# Mutations at the interface of a nanobody and an HPt domain

The nanobody covered a mostly helical surface of its target, an HPt domain-containing protein, where a leucine-rich hydrophobic patch lay beside several acidic side chains. All structures and outcomes here were computed and judged at the binding interface, not measured.

Target sequence: MQHRPTPSEPLWAAACGEHLDPEVIASLVDLGGEDEPDLIVELIDLFFEDADVRILDLENAFKAHDWDQVVRVAHTLKGASGTIGAIRLSEACKAVEMEARDGGLTSESLDRAIESHLSAQFSLVCLRAQLTGLDGGHQQRTA

Starting nanobody: QVQLQESGGGLVQPGGSLRLSCAASGTISNLLLAGWYRQAPGKERELVASIILGIRTKYAESVEGRFTISRDNVKNTLYLQMNSLKPEDTAMYYCRDRRTRSWGQGTQVTVSS

Predicted complex (target, then binder):
Amino acid sequence: MQHRPTPSEPLWAAACGEHLDPEVIASLVDLGGEDEPDLIVELIDLFFEDADVRILDLENAFKAHDWDQVVRVAHTLKGASGTIGAIRLSEACKAVEMEARDGGLTSESLDRAIESHLSAQFSLVCLRAQLTGLDGGHQQRTA
Amino acid sequence: QVQLQESGGGLVQPGGSLRLSCAASGTISNLLLAGWYRQAPGKERELVASIILGIRTKYAESVEGRFTISRDNVKNTLYLQMNSLKPEDTAMYYCRDRRTRSWGQGTQVTVSS
């Protein structure tokens, strides 16, 4: 008995999970189709490189009690993460920024930002694979 | 809400320079995914220069080496420095925040002897 695959919803939507805002991702995909078809992939790649550095800077500034640097780095990462739709990370960075300004920053808030970064990174890796078709184990045909 | 205001256009001789500014106001604009576009009479609007995450810049081939896009995080302002201007650069120039899909009203650049 031959099984036909059922057409499914866009796979990139499923990759968003709770860490990426699907409306932001859809908007970015649409923008790429307008002017730059590879825009979303380029944005993801640039974000990976930048965010890793920013997280390390944040940890180092926290250890050094350099609160002005914490504010600057958190502000930058908040903006970058919001631009790509990493809403949980953006919210965590906003909390770090505000708490550092107010003198109430804890290691728990910093840890939430680090964890949100890792989760966003995982979701973005999956999203990137769907957008480029680099899925090694391709879509199910038998079900 | 994002409101974009371009300025710095004008009349300039060939070989001259202009610097365009685009100030973003409101509570959500960050111009991290933004660009400058231009439209000459009777032509389609075209991307001239773009900036991605405030880090990577890209240019149309016709302006590369002559134009420079940059962003000021403190002022929340996008710039286009235009050097070695040619008559072909004559157009209405628009700023766009590509994340919010907002456009400015435009500023006219005219390159004429």
């Amino acid at each position: 008995m031959q099984h036909r695959p059922t057409p499914s919803e866009p796979l990139w939507a499923a990759a968003c999970g709770e860490h990426l805002d699907p409306e932001v991702i859809a908007s970015l995909v649409d923008l790429g189709g307008e002017d730059e078809p590879d825009l979303i992939v380029e944005l993801i790649d640039l974000f990976f490189e930048d965010a890793d550095v920013r997280i390390l800077d944040l940890e180092n500034a926290f250890k050094a009690h350099d609160w002005d640097q914490v504010v600057r780095v958190a502000h930058t990462l908040k903006g970058a993460s919001g631009t790509i739709g990493a809403i949980r990370l953006s919210e965590a960075c906003k909390a770090v920024e505000m708490e550092a300004r107010d003198g109430g920053l804890t290691s728990e808030s910093l840890d939430r930002a680090i964890e949100s970064h890792l989760s966003a990174q995982f979701s973005l890796v999956c999203l990137r694979a769907q957008l480029t078709g680099l899925d090694g184990g391709h879509q199910q045909r038998t079900a | 809400q994002v409101q974009l205001q371009e300025s710095g256009g004008g009349l300039v001789q060939p070989g001259g320079s202009l610097r365009l500014s685009c100030a973003a106001s409101g509570t959500i604009s960050n111009l991290l995914l933004a660009g400058w576009y231009r439209q000459a009479p009777g032509k389609e609007r075209e991307l001239v220069a773009s900036i991605i995450l405030g880090i990577r810049t890209k240019y149309a081939e016709s302006v590369e080496g002559r134009f420079t896009i940059s962003r000021d995080n403190v002022k929340n302002t996008l710039y286009l420095q235009m050097n070695s201007l040619k008559p072909e650069d004559t157009a209405m120039y628009y700023c766009r925040d590509r994340r919010t899909r907002s456009w400015g009203q435009g500023t006219q650049v005219t390159v004429s002897s």

Residues were numbered sequentially along each chain, not by an antibody scheme. Each mutant changed one nanobody residue and was compared with the parent sequence, the best design up to that point.

## 1. Leu53Ala

Leu53, in CDR2, nestled among target Leu43, Leu46, Phe47, Ala80 and Thr83. Shortening it to alanine was predicted to impair binding severely. The mutant could not be placed reliably on the target, probably because a methyl group left this hydrophobic site largely unfilled.

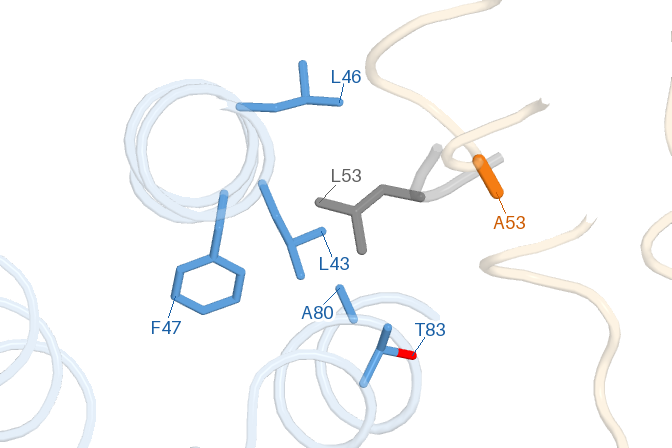
Leu53Ala laid onto the parent pose near target Leu43, Leu46 and Phe47, with the old side chain gray, the new one orange and target residues blue. Each close-up shows one of several predicted models, with close polar atoms joined by dashes; only those that persist from model to model count as bonds in the text.

## 2. Arg56Ile

Arg56, in CDR2, lay against target Glu42 and formed a salt bridge with it. The isoleucine mutant scored about level with the parent sequence and was not kept. It adopted a different pose, with Ile56 against target Asp50 and Ala80, so the tie did not show that the salt bridge was dispensable in the original arrangement.

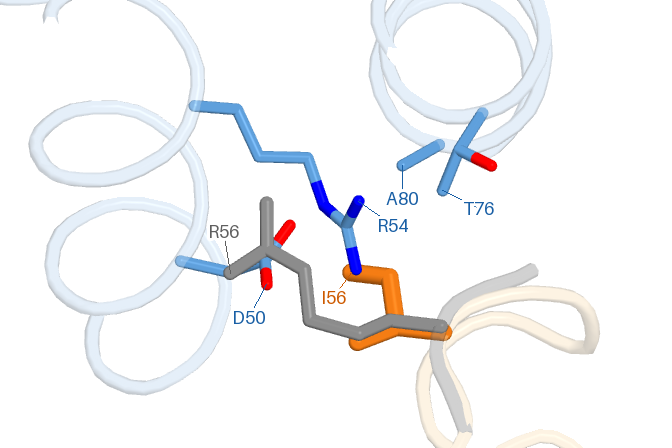
Arg56Ile near target Asp50, Arg54, Thr76 and Ala80, with the parent laid onto the new pose.

## 3. Arg56His

The same arginine, paired with target Glu42, was replaced by histidine. This mutant came out far behind in the prediction, and no dependable pose emerged. Shorter and mostly uncharged, histidine may have lost the salt bridge without finding an alternative fit as isoleucine had.

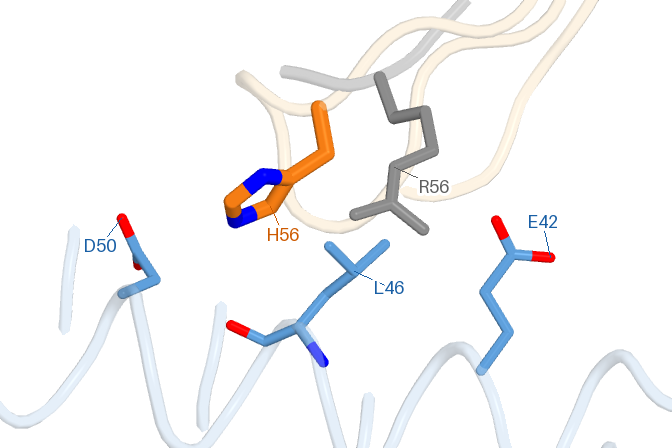
Arg56His with target Glu42, Leu46 and Asp50.

## 4. Leu33Arg

Leu33, in CDR1, made a hydrophobic contact with target Leu31. Arginine here was expected to hurt greatly. The position of the nanobody became uncertain, which suggested that this nonpolar spot could not accommodate a long, charged side chain.

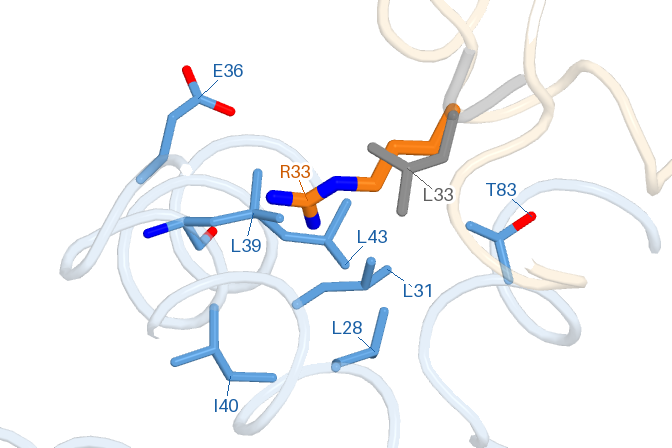
Leu33Arg laid onto the parent pose near target Leu28, Leu31, Leu39 and Leu43.

## 5. Ile52Thr

Ile52, in CDR2, rested on target Leu46. The threonine mutant scored below the parent sequence. Thr52 touched target Leu43 and Leu46, and nanobody Asn73 gained a hydrogen bond to target Thr76. However, Ile55 lost its contact with target Leu46, and Arg101 its hydrogen bond to the backbone of target Ser27. A short, polar side chain may have filled the site poorly and shifted the other contacts.

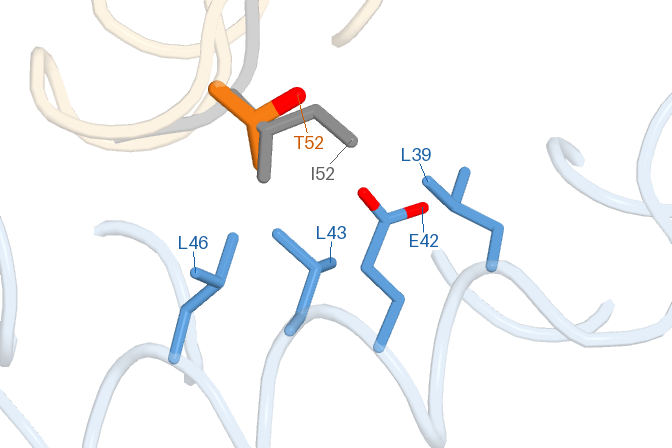
Ile52Thr with target Leu39, Glu42, Leu43 and Leu46.

## 6. Ile52His

Histidine next replaced the isoleucine that lay on target Leu46. The mutation was predicted to improve binding, and this mutant became the parent sequence. His52 hydrogen-bonded to target Glu42 and pressed against Leu43. Nanobody Leu33 also gained target Leu43, while Leu53 lost Ala80. The benefit plausibly came from reaching both the acidic rim and the hydrophobic patch.

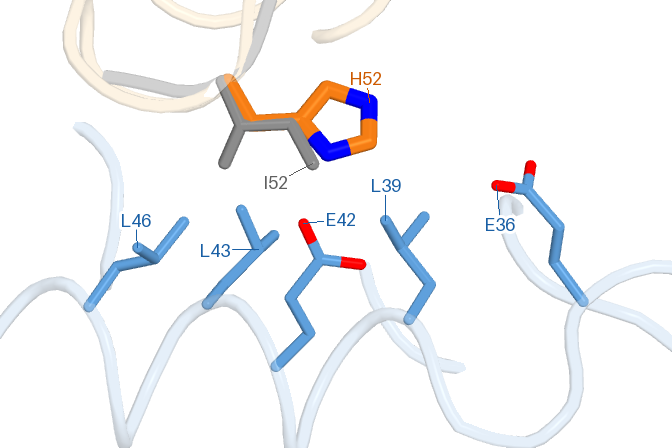
Ile52His with target Leu39, Glu42, Leu43 and Leu46.

## 7. Arg98Ser

In the His52 parent, Arg98 of CDR3 touched target Leu31 and formed a salt bridge with Glu36 in a target loop. Serine came out behind in the prediction. It still touched Leu31, but the salt bridge was gone, the likeliest cause of the decline. Nanobody Leu32 and Leu33 both picked up target Thr83, and Leu33 lost target Leu31.

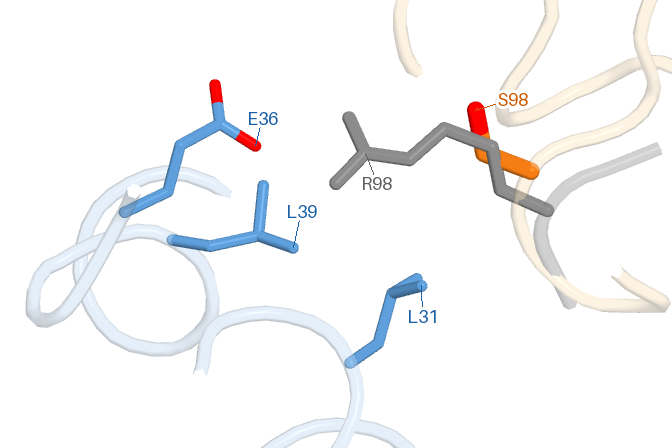
Arg98Ser with target Leu31, Glu36 and Leu39.

## 8. His52Asn

His52 hydrogen-bonded to target Glu42 and contacted Leu43. Exchanging it for asparagine made no appreciable difference to the prediction, and histidine stayed. Asn52 reproduced both interactions, suggesting that an amide could do the work of the ring.

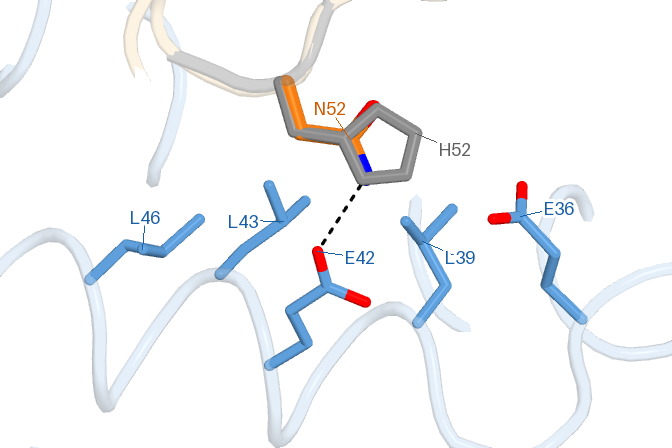
His52Asn with target Leu39, Glu42, Leu43 and Leu46.

## 9. Arg101Leu

Arg101, in CDR3, donated a hydrogen bond to the backbone of target Ser27 and formed a salt bridge with Asp30. Leucine was expected to hurt. It only grazed target Leu31, and that marginal contact apparently could not replace two polar interactions.

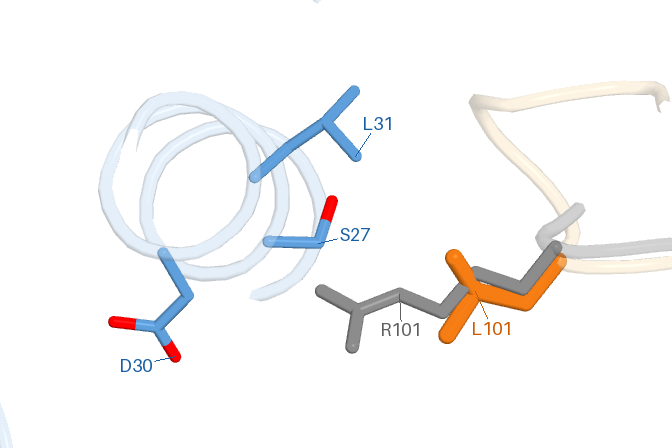
Arg101Leu with target Ser27, Asp30 and Leu31.

## 10. Leu53Ser

In the His52 parent, Leu53 sat against target Leu43, Leu46, Phe47 and Thr83. The serine mutant scored far below it. The pose shifted, leaving Ser53 with a backbone hydrogen bond to target Thr83, while nanobody Ile55 moved onto Phe47, Ala80 and Thr83. Nanobody Asn30 and His52 lost their hydrogen bonds to target Thr83 and Glu42, respectively, and Leu32 left target Gly79. Ile55 seemed to take over part of the vacated site at the expense of the surrounding interface.

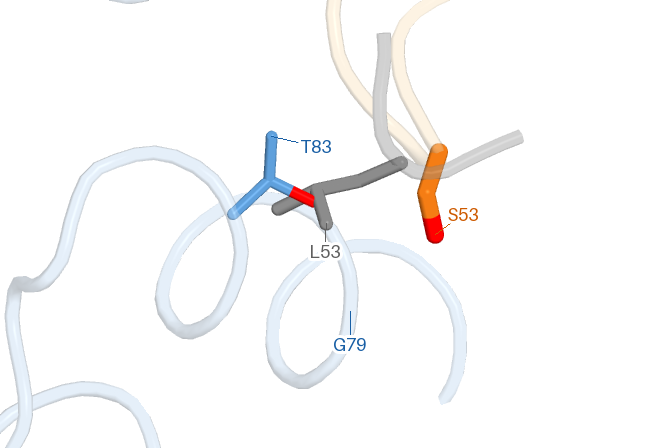
Leu53Ser near target Gly79 and Thr83, with the parent laid onto the new pose.

## 11. Ile55Trp

Ile55, in CDR2, lay across target Leu46 and Asp50. Tryptophan was predicted to impair binding substantially. It kept only the Asp50 contact, perhaps because the broad indole could not sit as close to the helix as a compact aliphatic side chain.

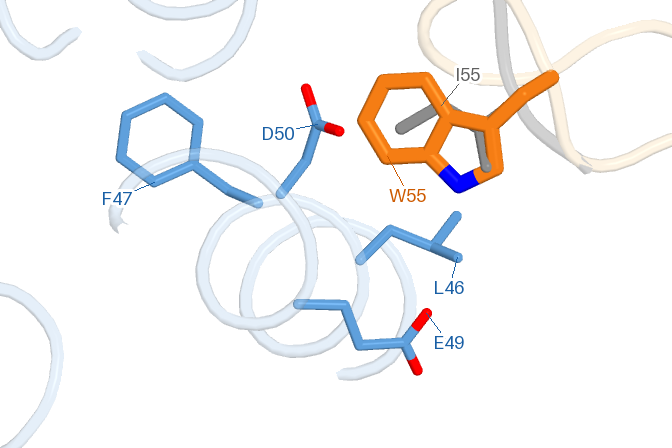
Ile55Trp with target Leu46, Phe47, Glu49 and Asp50.

## 12. His52Leu

His52, with its hydrogen bond to target Glu42 and contact with Leu43, was changed to leucine. This mutant came out ahead in the prediction and became the parent sequence. Leu52 gave up the hydrogen bond but fitted against target Leu39, Glu42, Leu43 and Leu46, and the broader packing probably outweighed that loss. Shape seemed to matter too: leucine, histidine and asparagine all reached Glu42 and Leu43 together, whereas isoleucine and threonine, which branch next to the backbone, did not.

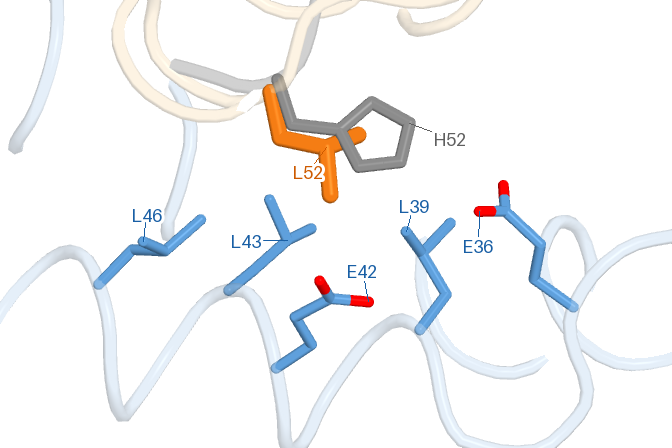
His52Leu with target Leu39, Glu42, Leu43 and Leu46.

## 13. Ile55Pro

In the Leu52 parent, Ile55 contacted only target Asp50. Proline was expected to hurt badly. It made no lasting contact with the target, and nanobody Leu52 lost touch with Glu42. Its constrained backbone may have distorted CDR2, spreading the effect beyond one side chain.

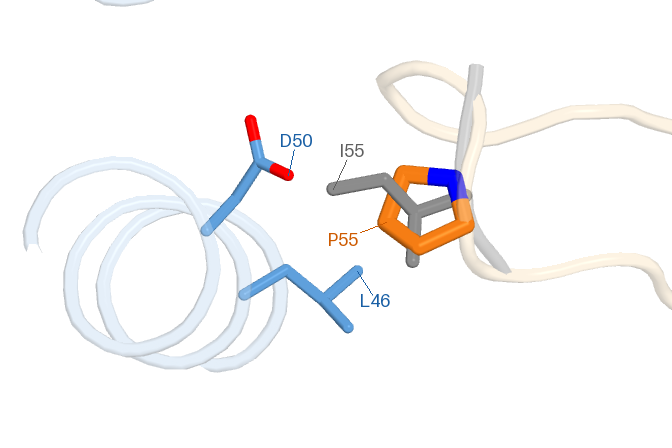
Ile55Pro with target Leu46 and Asp50.

## 14. Leu33Asp

Leu33 now leaned on target Leu43. The aspartate mutant scored far below the parent sequence and yielded no trustworthy pose. Since both charges had fared poorly here, the likely problem was placing a charged group against the target's leucines.

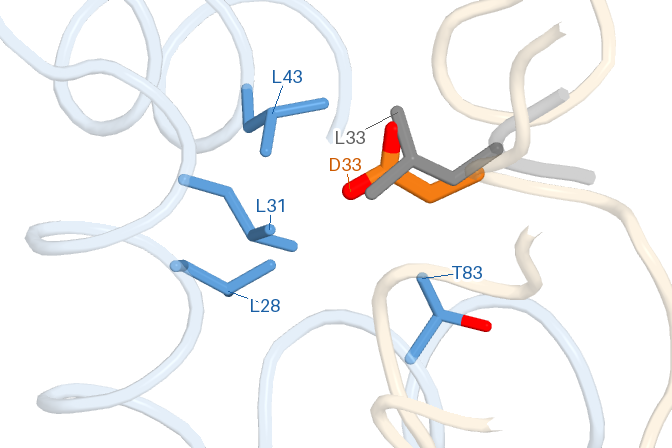
Leu33Asp with target Leu28, Leu31, Leu43 and Thr83.

## 15. Leu53Ala

Alanine was tested again at position 53, where leucine in the Leu52 parent contacted target Leu43, Leu46, Phe47 and Thr83. The mutant came out far behind in the prediction. Its placement was again unresolved, so the extra packing from Leu52 apparently could not substitute for its neighbor.

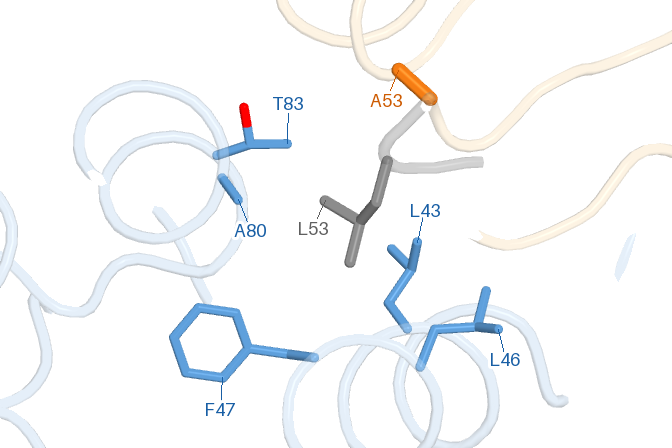
Leu53Ala laid onto the parent pose near target Leu43, Leu46, Phe47, Ala80 and Thr83.

## The final design and the target's preferences

The best design was mutant 12, which differed from the start only by Ile52Leu, reached by way of histidine. It scored far above the starting nanobody, although its predicted interface was only moderately confident.

Final nanobody: QVQLQESGGGLVQPGGSLRLSCAASGTISNLLLAGWYRQAPGKERELVASILLGIRTKYAESVEGRFTISRDNVKNTLYLQMNSLKPEDTAMYYCRDRRTRSWGQGTQVTVSS

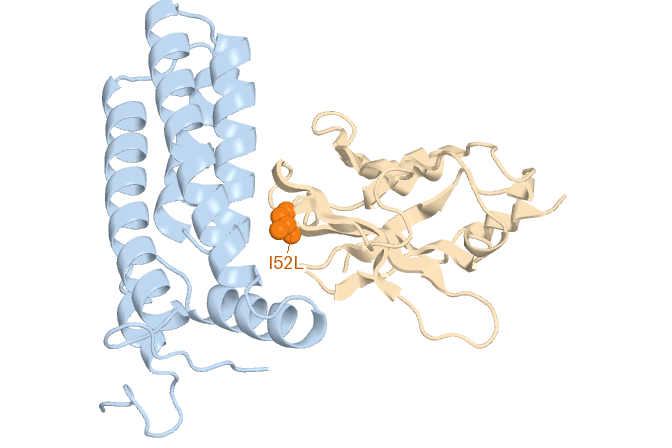
The final complex, with the target pale blue, the nanobody pale orange and the Ile52Leu side chain as orange spheres.

The predictions favored a nonpolar core of nanobody leucines at 33, 52 and 53, covering the patch around target Leu39, Leu43, Leu46 and Phe47. Position 53 appeared to need hydrophobic bulk. Position 52 did best with leucine, followed by histidine or asparagine, and position 55 preferred its compact isoleucine beside target Asp50.

Around this core, they favored long, positive side chains facing the target's acids: Arg98 with Glu36, Arg101 with Asp30 and nearby Ser27, and Arg56 with Glu42, although isoleucine at 56 tied in another pose. Nanobody Lys58 also bridged to target Glu36 and Glu42, while Leu32 and Arg99 touched target Gly79 and Thr83, respectively, but none of the three was varied.

The predictions argued against small residues at 53, either charge at 33, threonine at 52, tryptophan or proline at 55, histidine at 56, and giving up the salt bridges at 98 and 101.